# Shaping a helical minibinder against a polyhydroxyalkanoic acid synthase

The target was a polyhydroxyalkanoic acid synthase from Myxococcota, possibly a single domain of the enzyme.

Target sequence: MGLKHEIHHGLEPDLAKKAIDKAMEAYSARFADYNPRFEWKSDSRGELGFKAKGVTVDGSIEIVGSKILVDLDVPFLLRVFKGKAMDVIDREVKKWVEKARNGEI

Its site was assembled from helices, strands and loops, with aromatic and aliphatic side chains alongside lysines, arginines and acidic residues. A 92-residue minibinder faced it with two helices.

Starting binder: SREEEAREERRREAEALRRELDEIKEELSREVAREERRLERLARRGGRRARRELVREDLRYISAVAEIFYDILLELIEEELVEIIEEEEEED

Structure prediction before any mutation:
């Protein structure tokens, strides 16, 4: 039972992985109060999570070709956030894709 | 210019997302409150205690995760709005 989203990045997988690493580094610093964590479990799949406000949220990210698959393990009621969370995250991905294409990562 | 129009659209979209997040948070709060009242009625009617505690734990988890989602998403939106302002200043 999870909140799933596909994000199109349009990068080659190796560049996408580098962009994810840089993004996770930046967000871990910015959102340190949420005790974020991220670890690659294979060449293309990583596990992520947050620990804050007395709870833990777990999830994963996977690179599949020109797409990224994000999965958060949360109760179904939280799907009310999905549409707007997807909109915000898509805007963030666009920023990182542009940085990657411009050699800024 | 086309760049100014695109920047204005980014701003409008970000501001709309901010308002919609507030609406989603309020909607979820109302749904959690409805479920809490339902648990209260079940307690008065002798509903199973173990089941009520499991549902209550889920509601607390949902509320906490919603706050995390809201805080993170809002901060990302606010950062984009700041970036837009900085881009306007660089072009002046």
């Amino acid at each position: 039972m999870g909140l799933k989203h596909e994000i199109h990045h349009g990068l080659e997988p190796d560049l996408a992985k580098k962009a994810i690493d840089k993004a996770m580094e930046a967000y871990s610093a910015r959102f340190a109060d949420y005790n974020p964590r991220f670890e690659w479990k294979s060449d293309s799949r990583g596990e992520l999570g947050f620990k804050a406000k007395g709870v833990t949220v777990d999830g994963s990210i996977e690179i599949v070709g020109s797409k990224i698959l994000v999965d958060l393990d949360v109760p179904f009621l939280l799907r009310v956030f999905k549409g707007k969370a997807m909109d915000v995250i898509d805007r963030e991905v666009k920023k990182w894709v542009e940085k990657a294409r411009n050699g800024e990562i | 210019s086309r760049e100014e129009e695109a920047r204005e659209e980014r701003r409008r979209e970000a501001e709309a997302l901010r308002r919609e997040l507030d609406e989603i948070k309020e909607e979820l709060s109302r749904e959690v409150a409805r479920e809490e009242r339902r648990l209260e009625r079940l307690a008065r009617r002798g509903g199973r205690r173990a089941r009520r505690e499991l549902v209550r734990e889920d509601l607390r988890y949902i509320s906490a995760v919603a706050e995390i989602f809201y805080d993170i998403l809002l901060e990302l939106i606010e950062e984009e709005l700041v970036e837009i302002i900085e881009e306007e200043e660089e072009e002046d």

Every structure and binding outcome here came from computation, not measurement. Each trial introduced several mutations into the parent sequence, the best binder so far, and was compared with it.

## Trial 1: E31I + I62V + V65A + L76F

The result was a large predicted loss, with no reliable bound structure. In the parent, binder Glu31, Ile62 and Val65 had covered the target loop around Leu77 and Leu78, while Leu76 lay among target Tyr27, Phe31, Val88 and Glu92. Smaller side chains may have loosened the first patch, and a rigid ring may have crowded the second.

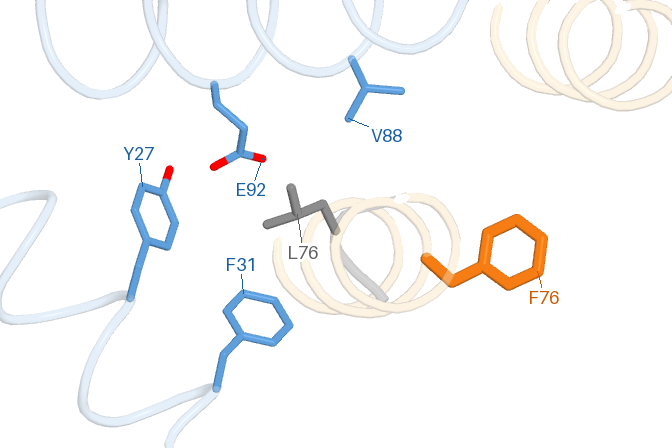
L76F laid onto the earlier pose by target Tyr27, Phe31, Val88 and Glu92, with the old side chain gray, the new orange and target residues blue. Dashes in these pictures mark polar contacts in a single prediction; the description keeps to bonds found in a majority of the models.

## Trial 2: E13R + I24V + E67R + L76E

A large predicted loss followed, and the binding mode became uncertain. Binder Glu13 and Glu67 had formed salt bridges with target Arg91 and Lys53, which arginines would tend to repel. Binder Ile24, next to target Phe81, was shortened, and position 76 brought charge to a mostly nonpolar patch. Any of these could have contributed.

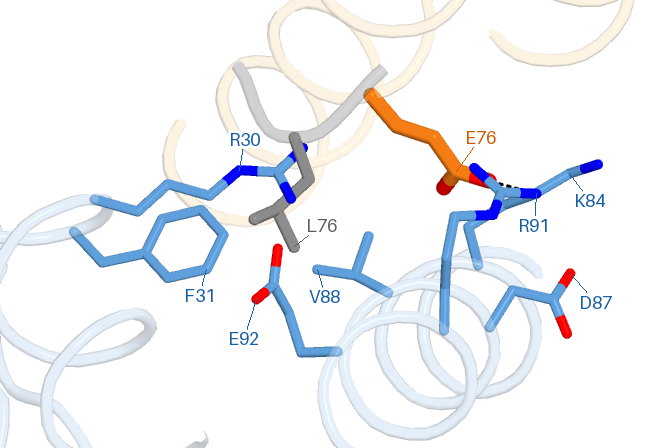
L76E with target Arg30, Phe31, Val88, Arg91 and Glu92.

## Trial 3: R10A + E13R + L73I + E80R

This combination also gave a large predicted loss and no trustworthy pose. Target Arg91 had paired with binder Glu13 and Glu80 and shared a backbone hydrogen bond with binder Arg10. Reversing both acids plausibly made its surroundings too positive, although reshaping binder Leu73, against target Ala85 and Val88, may also have mattered.

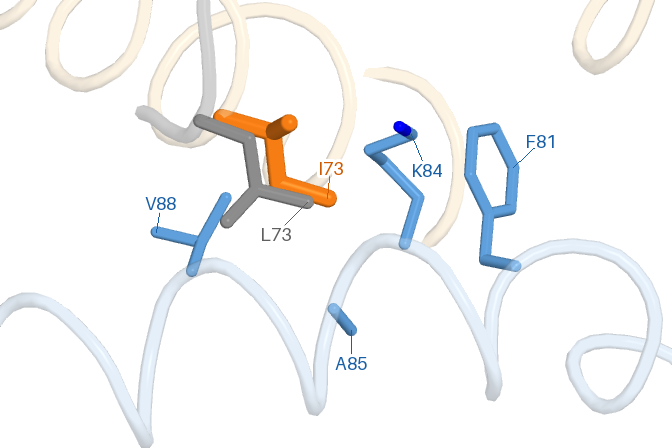
L73I with target Phe81, Lys84, Ala85 and Val88.

## Trial 4: L17W + E75D + E80R

Predicted binding was essentially unchanged. Binder Trp17 extended leucine's contacts with target Asp87 and Arg91 to Lys84 and Val88, and Asp75 preserved the salt bridge to target Arg30. Binder Arg80 replaced an attraction to target Arg91 with a like-charge approach. That reversal was therefore tolerable here, perhaps offset by the broad tryptophan ring. The parent was kept.

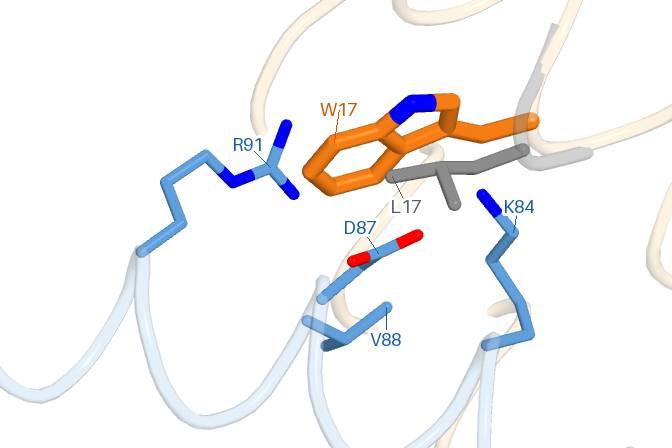
L17W with target Lys84, Asp87, Val88 and Arg91.

## Trial 5: L17H + A66S + D71Q + L73Y

The variant showed a large predicted loss. Binder His17 lost target Asp87, Tyr73 lost target Ala85, and neutral Gln71 gave up aspartate's hydrogen bond to target Tyr34 and salt bridge to Lys53. Binder Ser66 still met target Phe81, but the Glu13 salt bridge disappeared. Bulkier or more polar side chains may have unsettled the fit along the target helix.

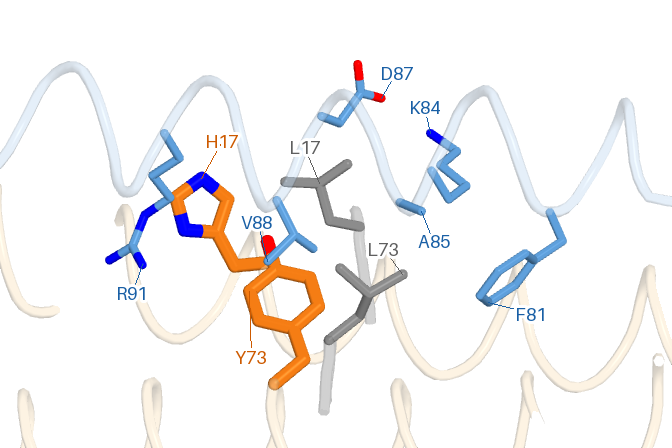
L73Y and L17H with target Phe81, Ala85, Asp87, Val88 and Arg91.

## Trial 6: R10E + L21A + Y61M + A64S

These mutations produced a large predicted loss, leaving the complex poorly defined. Binder Leu21 had touched target Phe81, Ala64 had touched Val55, and Tyr61 had lain against Val55 and Pro75 while hydrogen-bonding to the Thr56 backbone. Removing nonpolar surface and the tyrosine hydroxyl was a plausible cause, though inseparable from the charge reversal at position 10.

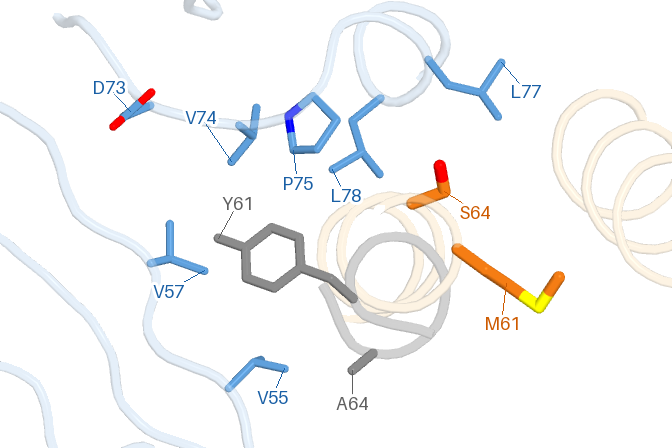
Y61M and A64S laid onto the earlier pose near target Val55, Val57, Pro75 and Leu78.

## Trial 7: F69Y + I72Y + L73N + E79Q

The predicted loss was large, and no convincing complex emerged. Binder Phe69, Ile72 and Leu73 had occupied hydrophobic surface that included target Phe81, Phe50 and Val88, respectively. Burying hydroxyls or an amide is costly without hydrogen-bond partners, which may explain the result. The binder also gave up the charge paired with target Arg30 at position 79.

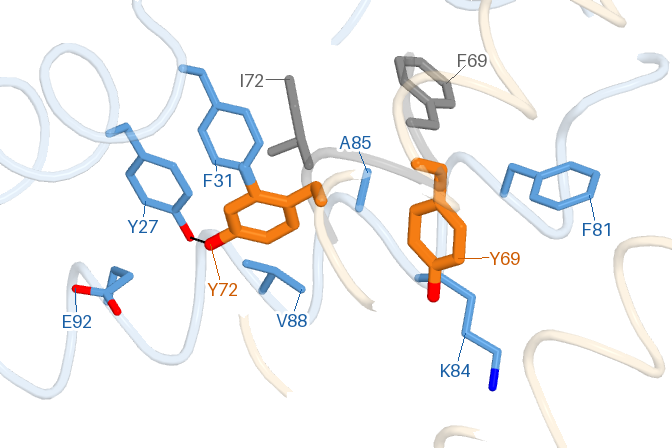
F69Y and I72Y with target Tyr27, Phe31, Phe81 and Val88.

## Trial 8: A14V + K25Y + I77V

The set delivered a predicted gain and became the parent sequence. Binder Lys25 had made no lasting contact, whereas Tyr25 reached target Phe81. Binder Leu28 and Tyr70 also met that ring as Leu21 left it. Binder Val14 still only grazed target Arg91, and Val77 stayed on Val88. Fuller coverage of Phe81 was a likely explanation, though no mutation was tested alone.

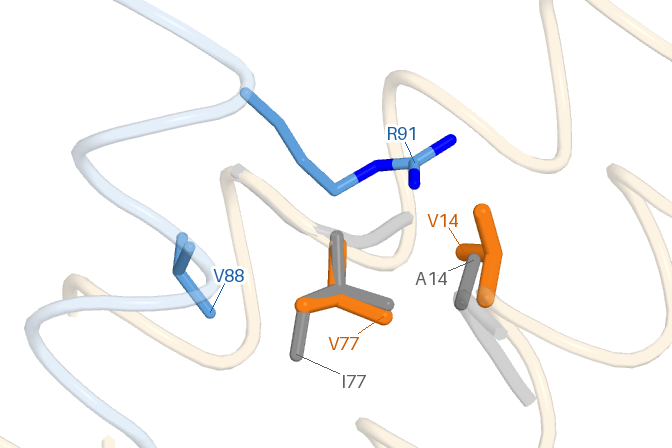
I77V and A14V with target Val88 and Arg91.

## Trial 9: A64N + V65I + A66L + F69L

A predicted gain resulted, and all these mutations were carried forward. Binder Asn64 added a hydrogen bond to the backbone of target Lys53. Binder Ile65 reached target Val55 and Pro75 as well as Val57 and Leu78, and Leu66 bridged target Leu78 and Phe81. Binder Leu69 retained only Phe81 from phenylalanine's broad footprint. Spreading the bulk among neighbouring positions may have suited this uneven surface.

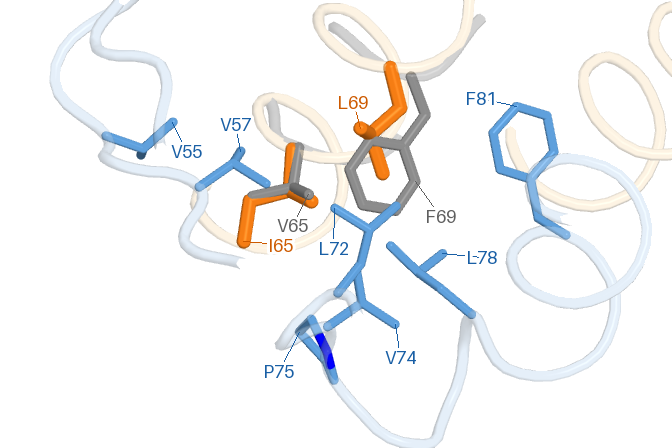
F69L and V65I with target Val55, Val57, Pro75, Leu78 and Phe81.

## Trial 10: L17F + E20N + I65V + L69A

Against the new parent, this was a large predicted loss. Binder Asn20 reduced a salt bridge with target Lys84 to a hydrogen bond, and Phe17 lost target Asp87. Binder Val65 exchanged target Val57 for Leu77, while Ala69 still touched Phe81. Shrinking both 65 and 69 probably left the core underfilled.

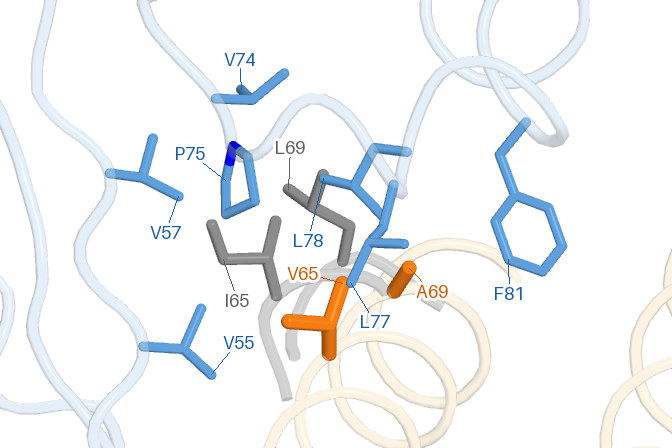
I65V and L69A with target Val55, Val57, Leu77, Leu78 and Phe81.

## Trial 11: L17R + L28F + L66T + L76I

The outcome was a large predicted loss. Binder Arg17 abandoned target Lys84, Asp87 and Val88 to sit beside the like-charged Arg91, whose salt bridge with binder Glu13 vanished. Binder Phe28 and Thr66 both lacked the earlier contact with target Phe81, and Ile76 no longer reached Tyr27. Repulsion and thinner packing may have acted together.

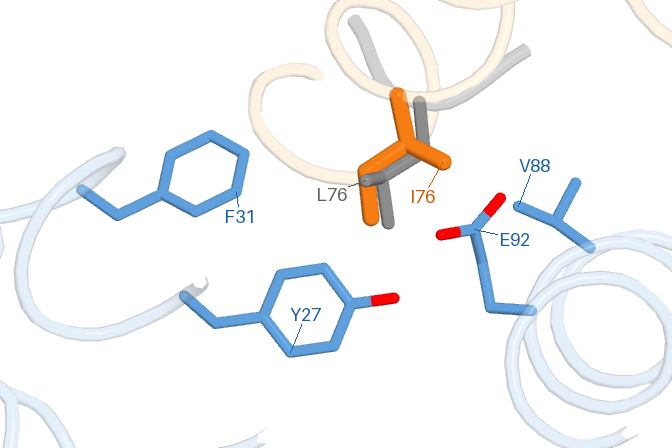
L76I with target Tyr27, Phe31, Val88 and Glu92.

## Trial 12: L28I + L66M + L69Y + L76K

Replacing these leucines caused a large predicted loss. Binder Ile28 and Met66 made no persistent contacts, although Tyr69 remained on target Phe81. Binder Lys76 lost leucine's whole patch and lay near the positive target Arg91, suggesting that a charged group suited this position poorly.

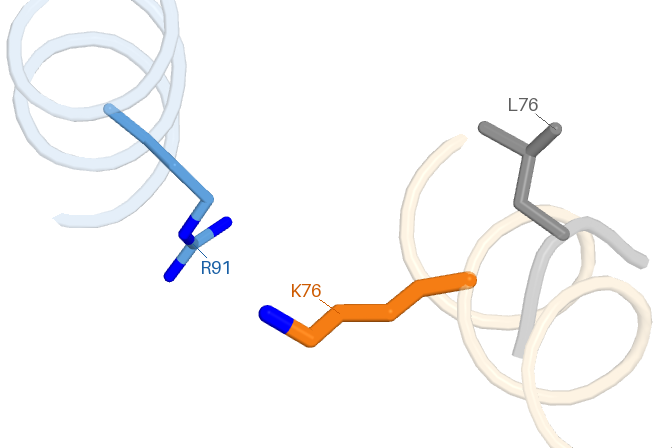
L76K near target Arg91, with the old binder laid onto the new pose.

## Trial 13: A16Q + L28S + L59F + I72M

This variant achieved a predicted gain and took over as parent. Binder Phe59 touched target Leu77, which Leu59 had not steadily done, and binder Glu31 and Val32 joined it. Binder Met72 kept isoleucine's contacts with target Phe31, Tyr34 and Phe50. Binder Ser28 only brushed target Phe81, which Tyr25 regained, and Gln16 stayed clear of the target. Enclosing Leu77 may have helped, as may methionine's flexibility among the rings.

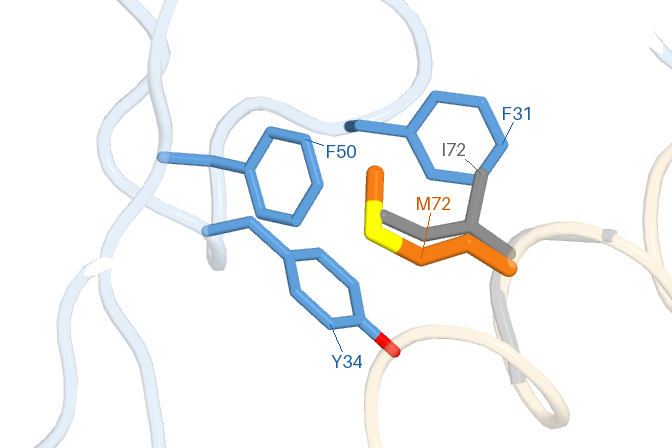
I72M with target Phe31, Tyr34 and Phe50.

## Trial 14: V32I + I62K + L66D + L69I

These substitutions led to a large predicted loss. Binder Asp66 hydrogen-bonded to the backbone of target Phe76 and Leu77, and Ile69 broadened its contacts. However, binder Lys62 and Asp66 both lost target Leu78, while Ile32, Glu31 and Glu35 no longer met Leu77. The cost of placing charges against this nonpolar loop probably outweighed the new bonds.

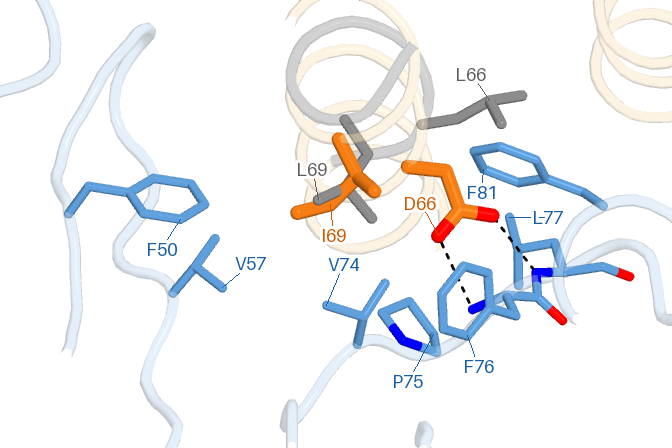
L66D and L69I with target Phe50, Val74, Phe76, Leu77 and Phe81.

## Trial 15: F59Y + L76A + V77K

Here too the predicted loss was large. Binder Tyr59 stayed on target Leu77, but Ala76 kept only Val88 from leucine's patch, and Lys77 scarcely reached that valine. The salt bridge from binder Glu13 to target Arg91 also disappeared. Reduced hydrophobic cover around target Val88 was a plausible cause.

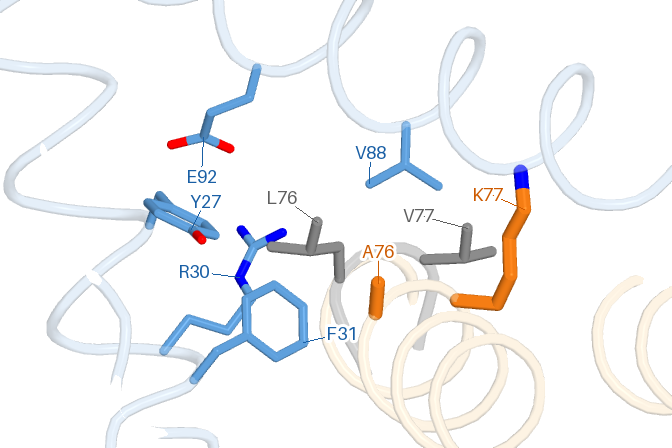
L76A and V77K with target Tyr27, Arg30, Phe31, Val88 and Glu92.

## Trial 16: E20K + V32L + D71E + E79D

The prediction held level, and the parent remained. Binder Lys20 forfeited the salt bridge to target Lys84, while the longer Glu71 bonded to target Tyr34 and Lys53, which aspartate had only grazed in this parent. Binder Leu32 added target Leu78, and Asp79 still paired with Arg30. Gains and losses may have cancelled.

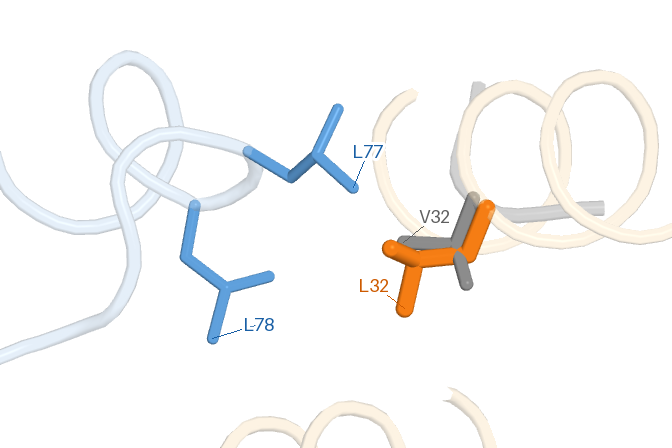
V32L with target Leu77 and Leu78.

## Trial 17: V14L + D58K + V82R

No appreciable change was predicted, so these mutations were not adopted. Binder Leu14 rested against target Arg91 more fully than valine had. Positions 58 and 82 lacked stable target contacts before and after, consistent with their tolerance of new charges.

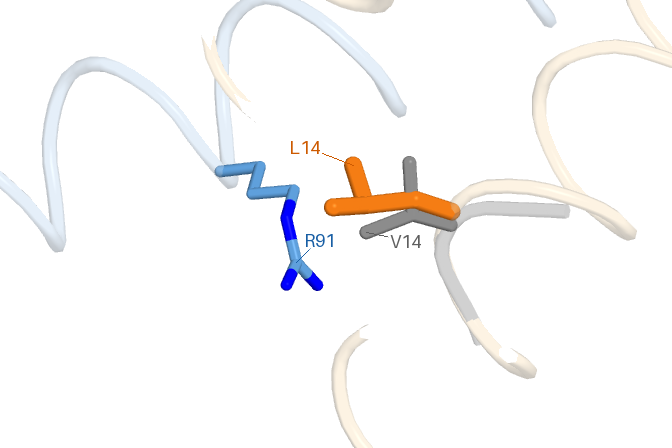
V14L with target Arg91.

## The final design and its site

The best design came from trial 13 and included the mutations of trials 8 and 9. It showed a large predicted gain over the start, with a confidently modelled interface.

Final binder: SREEEAREERRREVEQLRRELDEIYEESSREVAREERRLERLARRGGRRARRELVREDFRYISNILEILYDMLLELVEEELVEIIEEEEEED

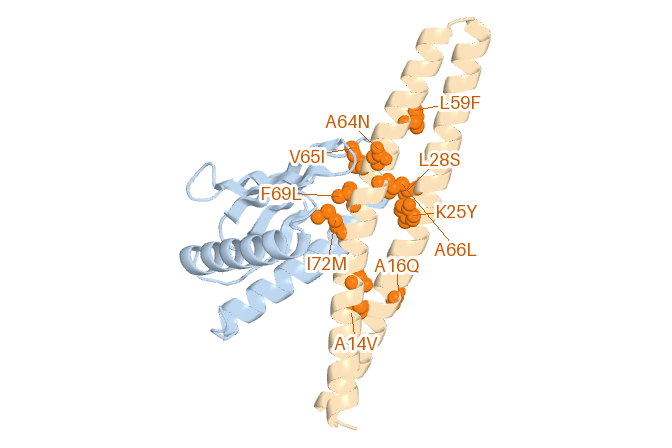
The final complex, with the target pale blue, the binder pale orange and side chains changed from the start as orange spheres.

Because mutations came in groups, preferences at single positions remained inferences. The predictions favored a continuous nonpolar face on the binder's second helix. Binder Ile62, Ile65, Leu66 and Leu69 covered the target surface from Val55 through Leu78 to Phe81, while Met72, Leu73 and Leu76 filled the region around target Phe31 and Val88. Every variant that replaced Leu73 or Leu76 suffered a large predicted loss.

Around this core, the predictions favored aromatic residues at binder positions 25 and 59, against target Phe81 and Leu77, and a hydrogen-bonding side chain at 64 near the target Lys53 backbone. Acids at binder 13, 67, 75 and 79 complemented target Arg91, Lys53 and Arg30, while those at 20 and 80 proved replaceable in some combinations. The changes to avoid were shrinking the core to alanine, putting charged or polar groups into it, and crowding target Arg91 with several positive side chains.